# An antibody Fv against a bacterial helix-turn-helix domain

The starting design was an antibody Fv set against the helices and connecting loops of a bacterial HTH cro/C1-type domain-containing protein.

Target sequence: MENLKYNKIKVALAERDLSNKWLANKLGKTEMTVSRWVSNKCQPTIETLYKIAFVLEMEAKDLLSPIETLSNNKY

Starting Fv: VH: EVQLVQSGAEVKKPGASVKVSCKASGYTFTGFKIYWVRQAPGQGLEWIGEIYPRNGETNFNEKFKSRATLTVDTSTSTAYLELSSLRSEDTAVYYCARGPLFRYWGQGTLVTVSS VL: DIQMTQSPSSLSASVGDRVTITCKASQNINIDLAWFQQKPGKAPKGLIRSADELESGVPSRFSGSGSGTDFTLTISSLQPEDFATYYCQQDRSKPYTFGQGTKVEIK

Predicted complex (target, then binder):
């Protein structure tokens, strides 16, 4: 699969032992939407990324993958 | 395995201060907030405040804001609660917990304030 | 601040009984409610989050329900290890607040 891992939401949830359902409920989103973020099939808006960071009690920038981890692919 | 280990019981006189430590292990200390909660004997739980170890930002229950200080030492992965101007009603077990959702708790530290 | 009020303050029950504990929030907290169990001399242990989501490793006899301001914790068939004090807690807004607790005692 060629999904670039732009976000680290999956890792953040796993470290906190939180479910996609939990995050979906906190944000007023569907589990399908969260599942697509977690698998990097799509990305939240920047605004939504900040809301995710707020409910996970972390920095929004830490939900982004370092640029060097994406260096194997062209934009 | 996430663990929070707190300092031992304290006995204090009114007007003194107490400093309770909470040493974290088994995870990246700077990545998670530390909450502080207390429980007076036979009473319920009361959130004191929180600290984010990455940057030292704090948030307090207004009840404690004037007397409570929260700090961290990232080199030892340790959080501290200091409560000043102690009164007898401050007698309680003090807990640290890791956010979000209070999933991991320290064992508690009994602070006794007696006149 | 959001006040959390539990009912009853205590109850006596026998092994095998169905136990129901209620929690009322002073304002709408949507589903941002957790339930904790605490045994004497121990830190609280999480049971339920988001009103109805069981924490990992929690027996299925525990269940939660409710939204808005009225919430319920149910133990379908009380076991000897369930004699403890139970607290609800809102995680909607700071300061986070807990109910006063419900002590479940053996009859």
């Amino acid at each position: 699969m060629e999904n670039l891992k732009y976000n680290k939401i999956k890792v953040a949830l796993a470290e906190r032992d939180l479910s996609n359902k939990w995050l979906a409920n906190k944000l007023g989103k569907t589990e399908m939407t969260v599942s697509r973020w977690v698998s990097n099939k799509c990305q939240p808006t920047i605004e939504t990324l900040y809301k995710i960071a707020f409910v996970l009690e972390m920095e929004a920038k830490d939900l982004l993958s370092p640029i060097e981890t994406l260096s194997n692919n062209k934009y | 395995e996430v663990q929070l280990v707190q300092s031992g019981a304290e006995v204090k006189k009114p007007g003194a201060s107490v400093k309770v430590s909470c040493k974290a292990s088994g995870y990246t200390f700077t990545g998670f907030k530390i909450y502080w909660v207390r429980q007076a004997p036979g009473q319920g739980l009361e959130w004191i405040g929180e600290i984010y170890p990455r940057n030292g930002e704090t948030n307090f229950n207004e009840k404690f804001k004037s007397r409570a200080t929260l700090t961290v030492d990232t080199s030892t992965s340790t959080a501290y609660l200091e409560l000043s101007s102690l009164r007898s009603e401050d007698t309680a077990v003090y807990y640290c917990a890791r956010g979000p959702l209070f999933r991991y708790w320290g064992q508690g530290t009994l602070v006794t304030v007696s006149s | 601040d959001i006040q959390m009020t539990q009912s009853p303050s205590s109850l006596s029950a026998s092994v095998g009984d169905r136990v129901t504990i209620t929690c009322k929030a002073s304002q709408n907290i949507n589903i941002d409610l957790a339930w904790f169990q605490q045994k004497p001399g121990k830190a609280p242990k999480g049971l339920i989050r988001s009103a109805d989501e069981l924490e990992s490793g929690v027996p299925s006899r525990f269940s939660g329900s409710g939204s808005g301001t009225d919430f319920t914790l149910t133990i379908s068939s009380l076991q000897p290890e369930d004699f403890a004090t139970y607290y609800c807690q809102q995680d909607r807004s700071k300061p986070y607040t807990f109910g006063q607790g419900t002590k479940v005692e053996i009859k």

All structures and changes in binding described here came from computational prediction, and none was observed experimentally. Heavy- and light-chain residues carry the prefixes H: and L:, target residues carry none, and numbering is sequential along each chain.

The heavy chain covered two stretches of the target. H:Gly31, H:Phe32 and the CDR-H3 loop lay along Glu15 to Leu18, while H:Lys33, H:Tyr35, H:Tyr52 and H:Arg54 faced the acidic Glu57, Glu59 and Asp62. The light chain met Ser19 and the helix bearing Trp22, Asn25 and Lys26, where L:Asp32 and L:Asp91 both formed salt bridges with the lysine.

Each trial was compared with its parent, the best design up to that point.

## The acidic loop and the Lys26 helix

Trial 1 changed heavy-chain glutamate 50 to threonine, arginine 98 to lysine and leucine 101 to tryptophan, and was predicted to be severely damaging. In the parent, H:Glu50 had sat near the like-charged Glu57, H:Arg98 had hydrogen-bonded to the Glu15 backbone, and H:Leu101 had rested against Leu18 and Trp22. The variant could not be placed reliably on the target. Any relief of charge repulsion may have been outweighed by a shorter donor at H:98 or extra bulk at H:101.

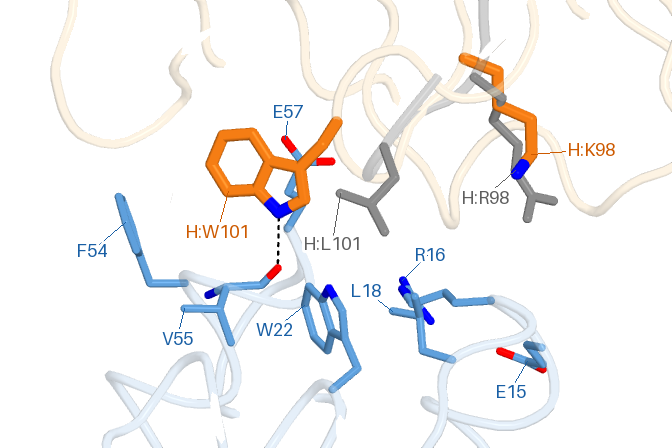
Heavy-chain leucine 101 to tryptophan and arginine 98 to lysine near Glu15, Leu18 and Trp22, with old side chains in gray, new ones in orange and target residues in blue. Only one of the repeated predictions is pictured each time, with dashes for its possible hydrogen bonds; the discussion ignores those that don't recur across predictions.

Trial 2 paired heavy-chain lysine 33 to tryptophan with light-chain aspartate 32 to asparagine. The predicted damage was again large. H:Lys33 had lain against Glu57 and L:Asp32 had paired with Lys26, so each substitution removed a charge complementary to its neighbor. With no dependable model of the complex, their effects could not be separated.

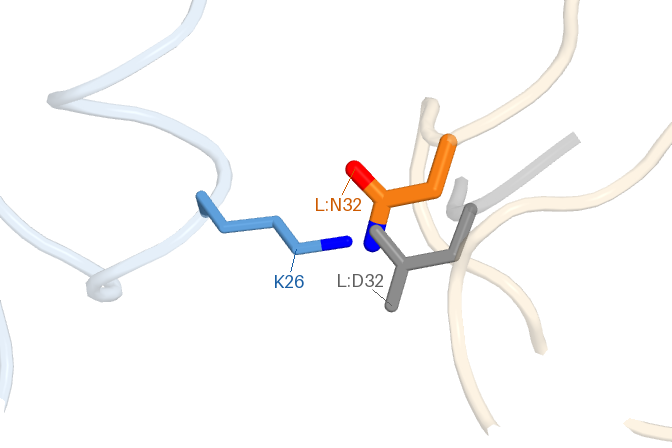
Light-chain aspartate 32 to asparagine, shown with Lys26.

In trial 3, heavy-chain arginine 54 to lysine and tyrosine 104 to histidine were together predicted to be advantageous. H:Lys54 kept the arginine's salt bridge to Asp62 and added one to Glu59, though it remained near the positive Lys61. Neither residue at H:104 touched the target consistently. Elsewhere, H:Arg98 lost its hydrogen bond, H:Leu101 left Trp22, and L:Glu55 approached the like-charged Asp17. A flexible lysine shared between two carboxylates might explain the gain, but it was not tested alone. Both substitutions were carried forward.

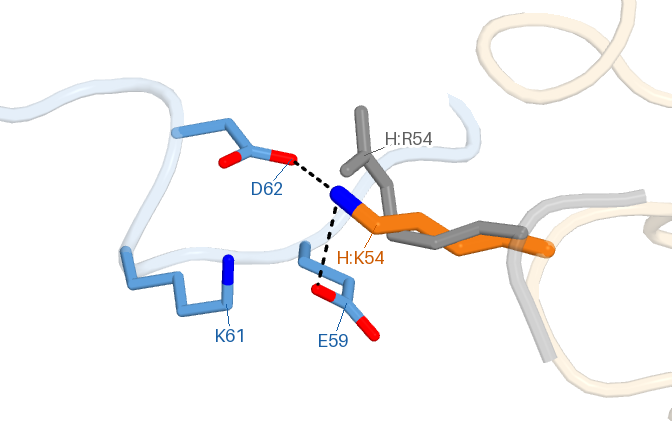
Heavy-chain arginine 54 to lysine beside Glu59, Lys61 and Asp62.

Light-chain aspartate 32 to serine, the only substitution in trial 4, also proved advantageous in the prediction. The serine exchanged the salt bridge with Lys26 for a hydrogen bond to Asn25. L:Asp91 likewise lost its bridge to Lys26 but bonded to Trp22, while L:Ile31 reached Lys21 and H:Leu101 returned to Trp22. H:Lys54 lost its bridge to Glu59. A small hydroxyl side chain may have let the helix settle more closely, which could be worth more than exposed ion pairs that compete with water. This variant became the parent.

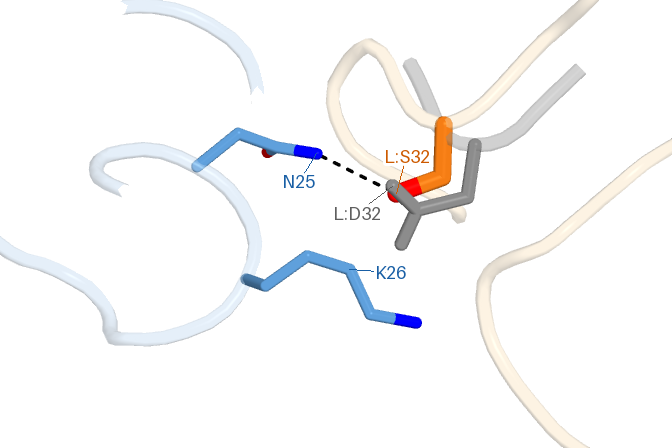
Light-chain aspartate 32 to serine beside Asn25 and Lys26.

Trial 5 lengthened light-chain asparagine 30 to glutamine and was predicted to be damaging. Both amides only grazed Asn25, so the contacts offered no explanation. The asparagine was kept.

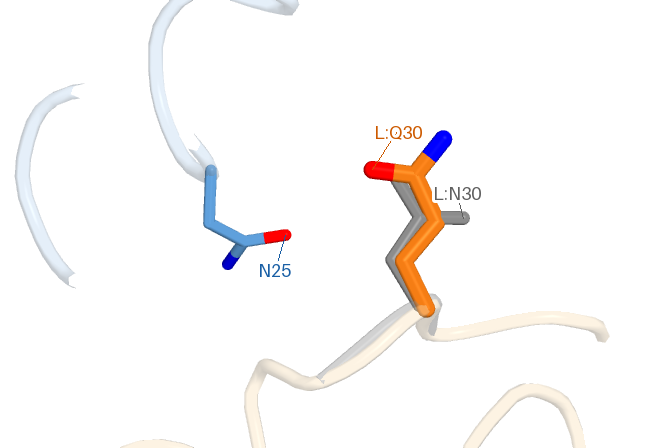
Light-chain asparagine 30 to glutamine near Asn25.

Trial 6 combined heavy-chain arginine 98 to tyrosine with light-chain serine 32 to glycine and aspartate 52 to asparagine, a set predicted to be highly damaging. The parent had used these side chains for a hydrogen bond to the Glu15 backbone, a hydrogen bond to Asn25 and a salt bridge to Lys21, respectively. No convincing bound arrangement emerged. Disturbing three polar anchors at once was a plausible cause.

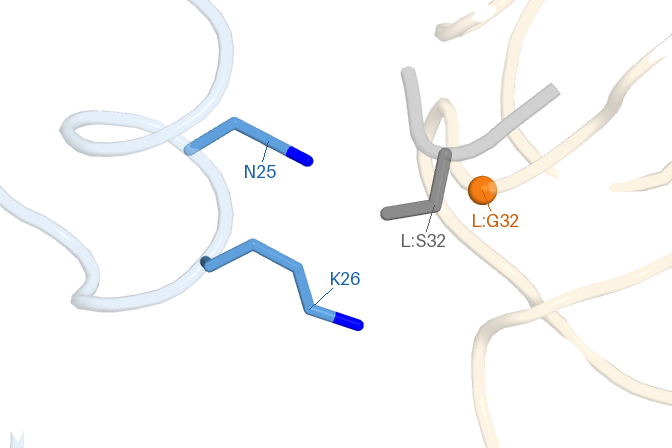
Light-chain serine 32 to glycine, shown with Asn25 and Lys26.

## The Arg16 region and the surroundings of Glu57

For trial 7, heavy-chain phenylalanine 32 to tyrosine, tyrosine 35 to proline and leucine 101 to tryptophan gave a damaging prediction. H:Tyr32 still lay against Arg16, but H:Pro35 supplied neither the packing nor the hydrogen bond that the tyrosine had offered Glu57. H:Trp101 contacted Asp17 and Leu18 instead of Leu18 and Trp22, and H:Arg103 lost its bonds to the backbone of Arg16 and Asp17. Proline also suits β-strands poorly, making it a reasonable suspect alongside the bulky tryptophan.

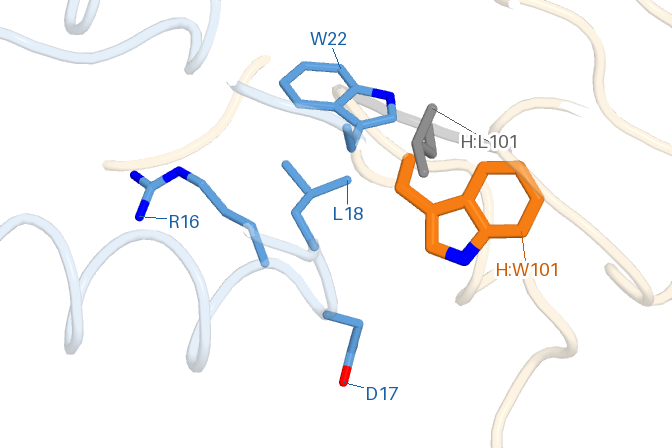
Heavy-chain leucine 101 to tryptophan among Arg16, Asp17, Leu18 and Trp22.

Heavy-chain phenylalanine 32 to aspartate and glycine 99 to histidine, in trial 8, were predicted to be strongly damaging. The aspartate failed to retain the ring's contact with Arg16, despite its complementary charge. H:His99 pressed against Glu57, which the glycine had scarcely reached, and H:Tyr35 and H:Pro100 stopped packing there. A new salt bridge from H:Lys33 to Glu57 did not rescue the variant. The histidine may have crowded an already occupied site.

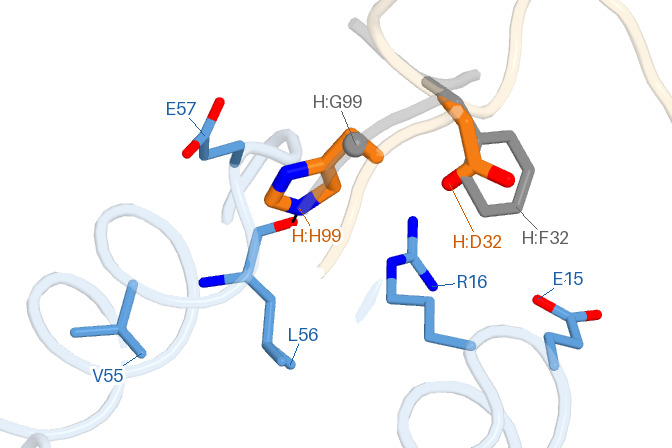
Heavy-chain glycine 99 to histidine and phenylalanine 32 to aspartate, shown with Glu15, Arg16 and Glu57.

Trial 9, light-chain tyrosine 96 to phenylalanine, was predicted to be tolerated, with no clear change. The tyrosine, hydrogen-bonded to Glu57 in the starting design, only brushed it in this parent, and the phenylalanine made no lasting contact. L:Arg49 also lost a bond to the Asp17 backbone. The hydroxyl apparently contributed little by this stage, and the parent stood.

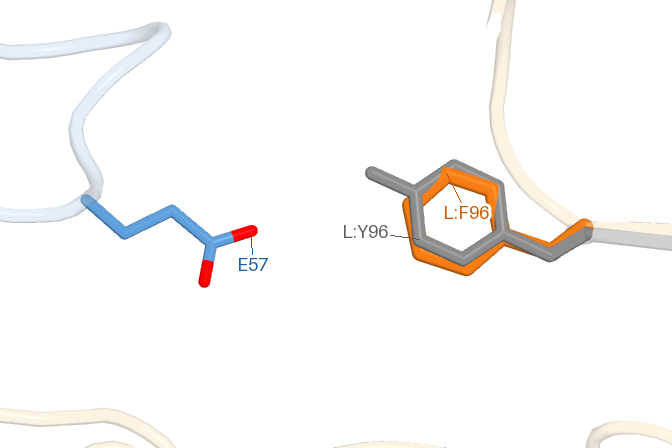
Light-chain tyrosine 96 to phenylalanine near Glu57.

Trial 10 changed light-chain serine 32 to histidine, aspartate 52 to glutamine and lysine 94 to serine. The prediction was heavily damaging. H-bonding at L:32 moved from Asn25 to Lys26, while the other two substitutions removed salt bridges to Lys21 and Glu57. L:Ile31 and L:Glu53 also left Lys21, and L:Asp91 lost its bond to Trp22. The larger histidine may have displaced the helix, though the missing charges could equally have been responsible.

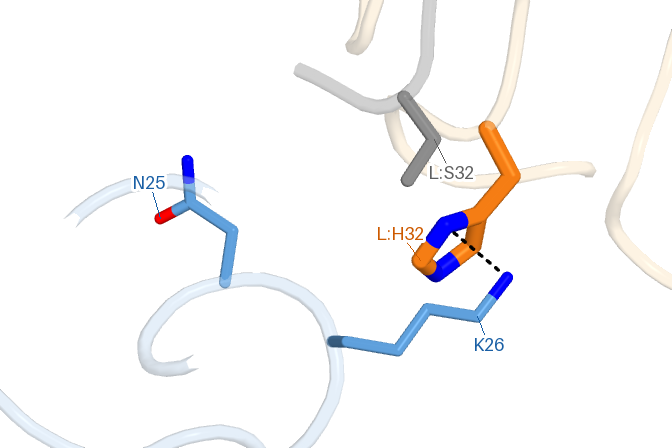
Light-chain serine 32 to histidine beside Asn25 and Lys26.

Trial 11 took heavy-chain phenylalanine 32 to tyrosine on its own, and the model predicted it to be tolerated. Either ring lay against Arg16, although the backbone hydrogen bond from H:Gly31 to that residue was lost. This suggested that the damage in trial 7 had come from the other substitutions. With no gain, the phenylalanine stayed.

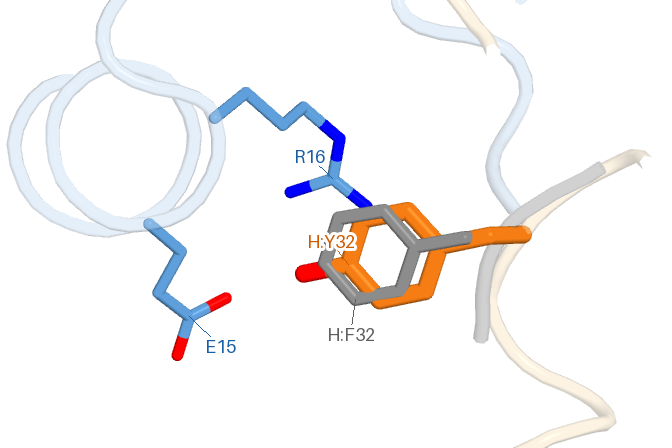
Heavy-chain phenylalanine 32 to tyrosine beside Glu15 and Arg16.

## The Asp17 loop and the Lys21 face

Trial 12 brought together heavy-chain leucine 101 to phenylalanine, heavy-chain arginine 103 to glycine and light-chain glutamate 55 to leucine. The combination was predicted to be advantageous. H:Phe101 kept the contact with Leu18 but not Trp22. H:Gly103 gave up the arginine's packing on Asp17 and its backbone hydrogen bonds, and, like L:Leu55, only skimmed Asp17. In return, H:His104 bonded to Asp17, L:Arg49 lay against Leu18, and H:Tyr52 against Glu59. Removing the long arginine may have made room for the histidine, and removing the glutamate may have made the surroundings more hospitable to Asp17. All three passed into the parent, their individual contributions unresolved.

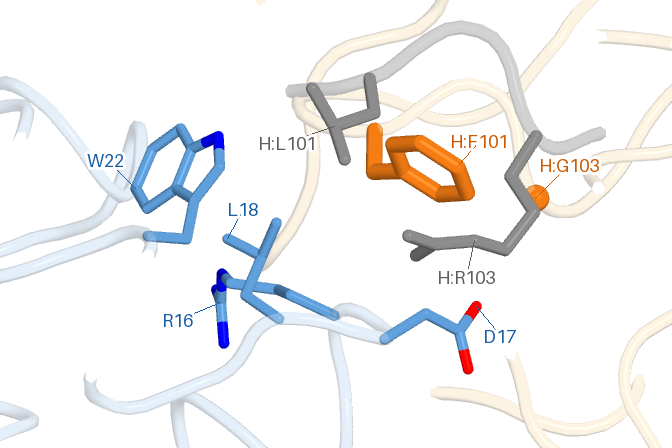
Heavy-chain leucine 101 to phenylalanine and arginine 103 to glycine, shown with Arg16, Asp17, Leu18 and Trp22.

In trial 13, heavy-chain tyrosine 35 to phenylalanine, with light-chain isoleucine 31 to tryptophan and arginine 92 to lysine, was predicted to be severely damaging. Lacking the hydroxyl, H:Phe35 lost the hydrogen bond to Glu57 and hardly reached it. L:Trp31 kept Asn25 but lost Lys21, and either residue at L:92 was marginal to Lys26. H:Tyr52 and H:Phe101 also lost their contacts with Glu59 and Leu18. Salt bridges regained at Asp62 and Lys26 did not compensate for what looked like a broadly poorer fit.

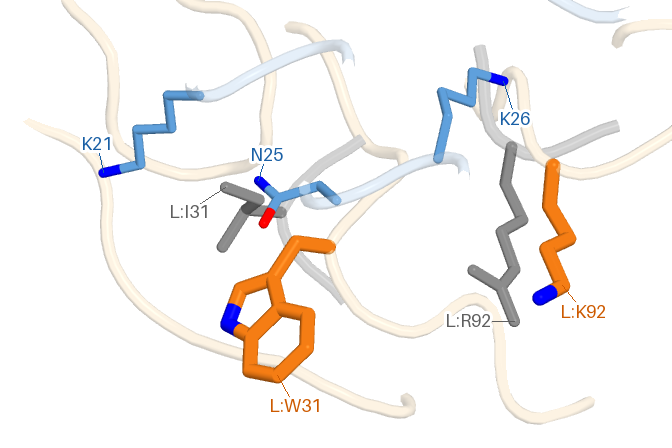
Light-chain isoleucine 31 to tryptophan and arginine 92 to lysine, shown with Lys21, Asn25 and Lys26.

Light-chain serine 50 to arginine was enough, in trial 14, for a strongly damaging prediction. The serine had nestled against Lys21, and the variant yielded no trustworthy complex. A long, positive side chain probably met both crowding and repulsion there.

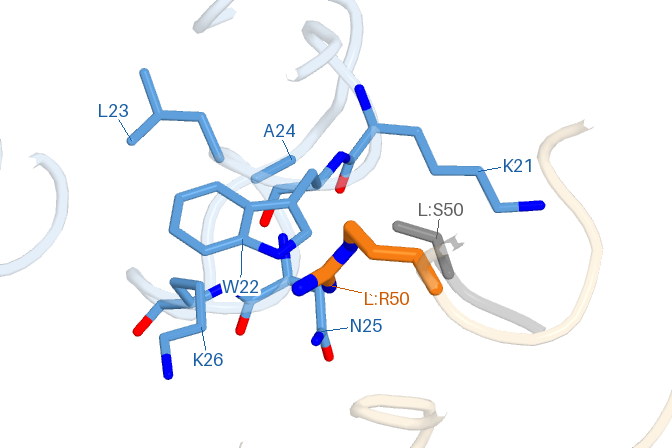
Light-chain serine 50 to arginine, laid onto the parent's pose beside Lys21, Trp22 and Asn25.

Trial 15, heavy-chain histidine 104 to lysine, was predicted to be tolerated, neither helping nor harming appreciably. The lysine lost the hydrogen bond to Asp17 and touched it only lightly, while L:Arg49 gained packing there. That bond therefore seemed replaceable, but the histidine was retained.

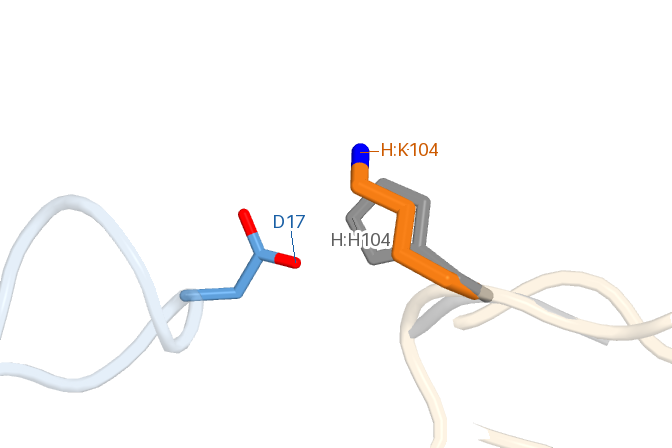
Heavy-chain histidine 104 to lysine near Asp17.

## The whole interface

The best design came from trial 12. It carried H:Lys54, H:Phe101, H:Gly103, H:His104, L:Ser32 and L:Leu55, had a confidently modelled interface, and was predicted to bind far better than the start.

Final Fv: VH: EVQLVQSGAEVKKPGASVKVSCKASGYTFTGFKIYWVRQAPGQGLEWIGEIYPKNGETNFNEKFKSRATLTVDTSTSTAYLELSSLRSEDTAVYYCARGPFFGHWGQGTLVTVSS VL: DIQMTQSPSSLSASVGDRVTITCKASQNINISLAWFQQKPGKAPKGLIRSADELLSGVPSRFSGSGSGTDFTLTISSLQPEDFATYYCQQDRSKPYTFGQGTKVEIK

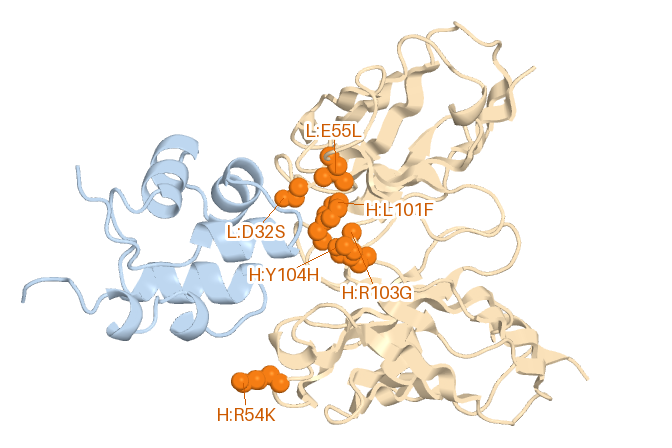
The final complex, with the target in pale blue, the binder in pale orange and side chains that differ from the start as orange spheres.

Along Glu15 to Leu18, the predictions favored an aromatic ring at H:32 against Arg16 and a hydrophobic residue at H:101 against Leu18. They favored keeping H:Arg98 for the Glu15 backbone, and accepted either histidine or lysine at H:104 near Asp17. Around Glu57 and Glu59, the preferred designs had hydrogen-bonding tyrosines at H:35 and H:52, with lysines at H:33, H:54 and L:94.

On the helix, the predictions favored small serines at L:32 and L:50, a moderately sized L:Ile31, L:Asp52 opposite Lys21, and L:Asp91 bonded to Trp22. L:Arg49 and L:Glu53 held the neighboring Ser19.

The clearest things to avoid were arginine at L:50 and, less severely, glutamine at L:30. Tryptophan at H:33, H:101 or L:31, histidine at H:99 or L:32, and loss of the H:35 hydroxyl appeared only in damaging combinations, so the evidence against each was weaker. Overall, the predictions favored a close fit with well-placed polar groups over added bulk or salt bridges for their own sake.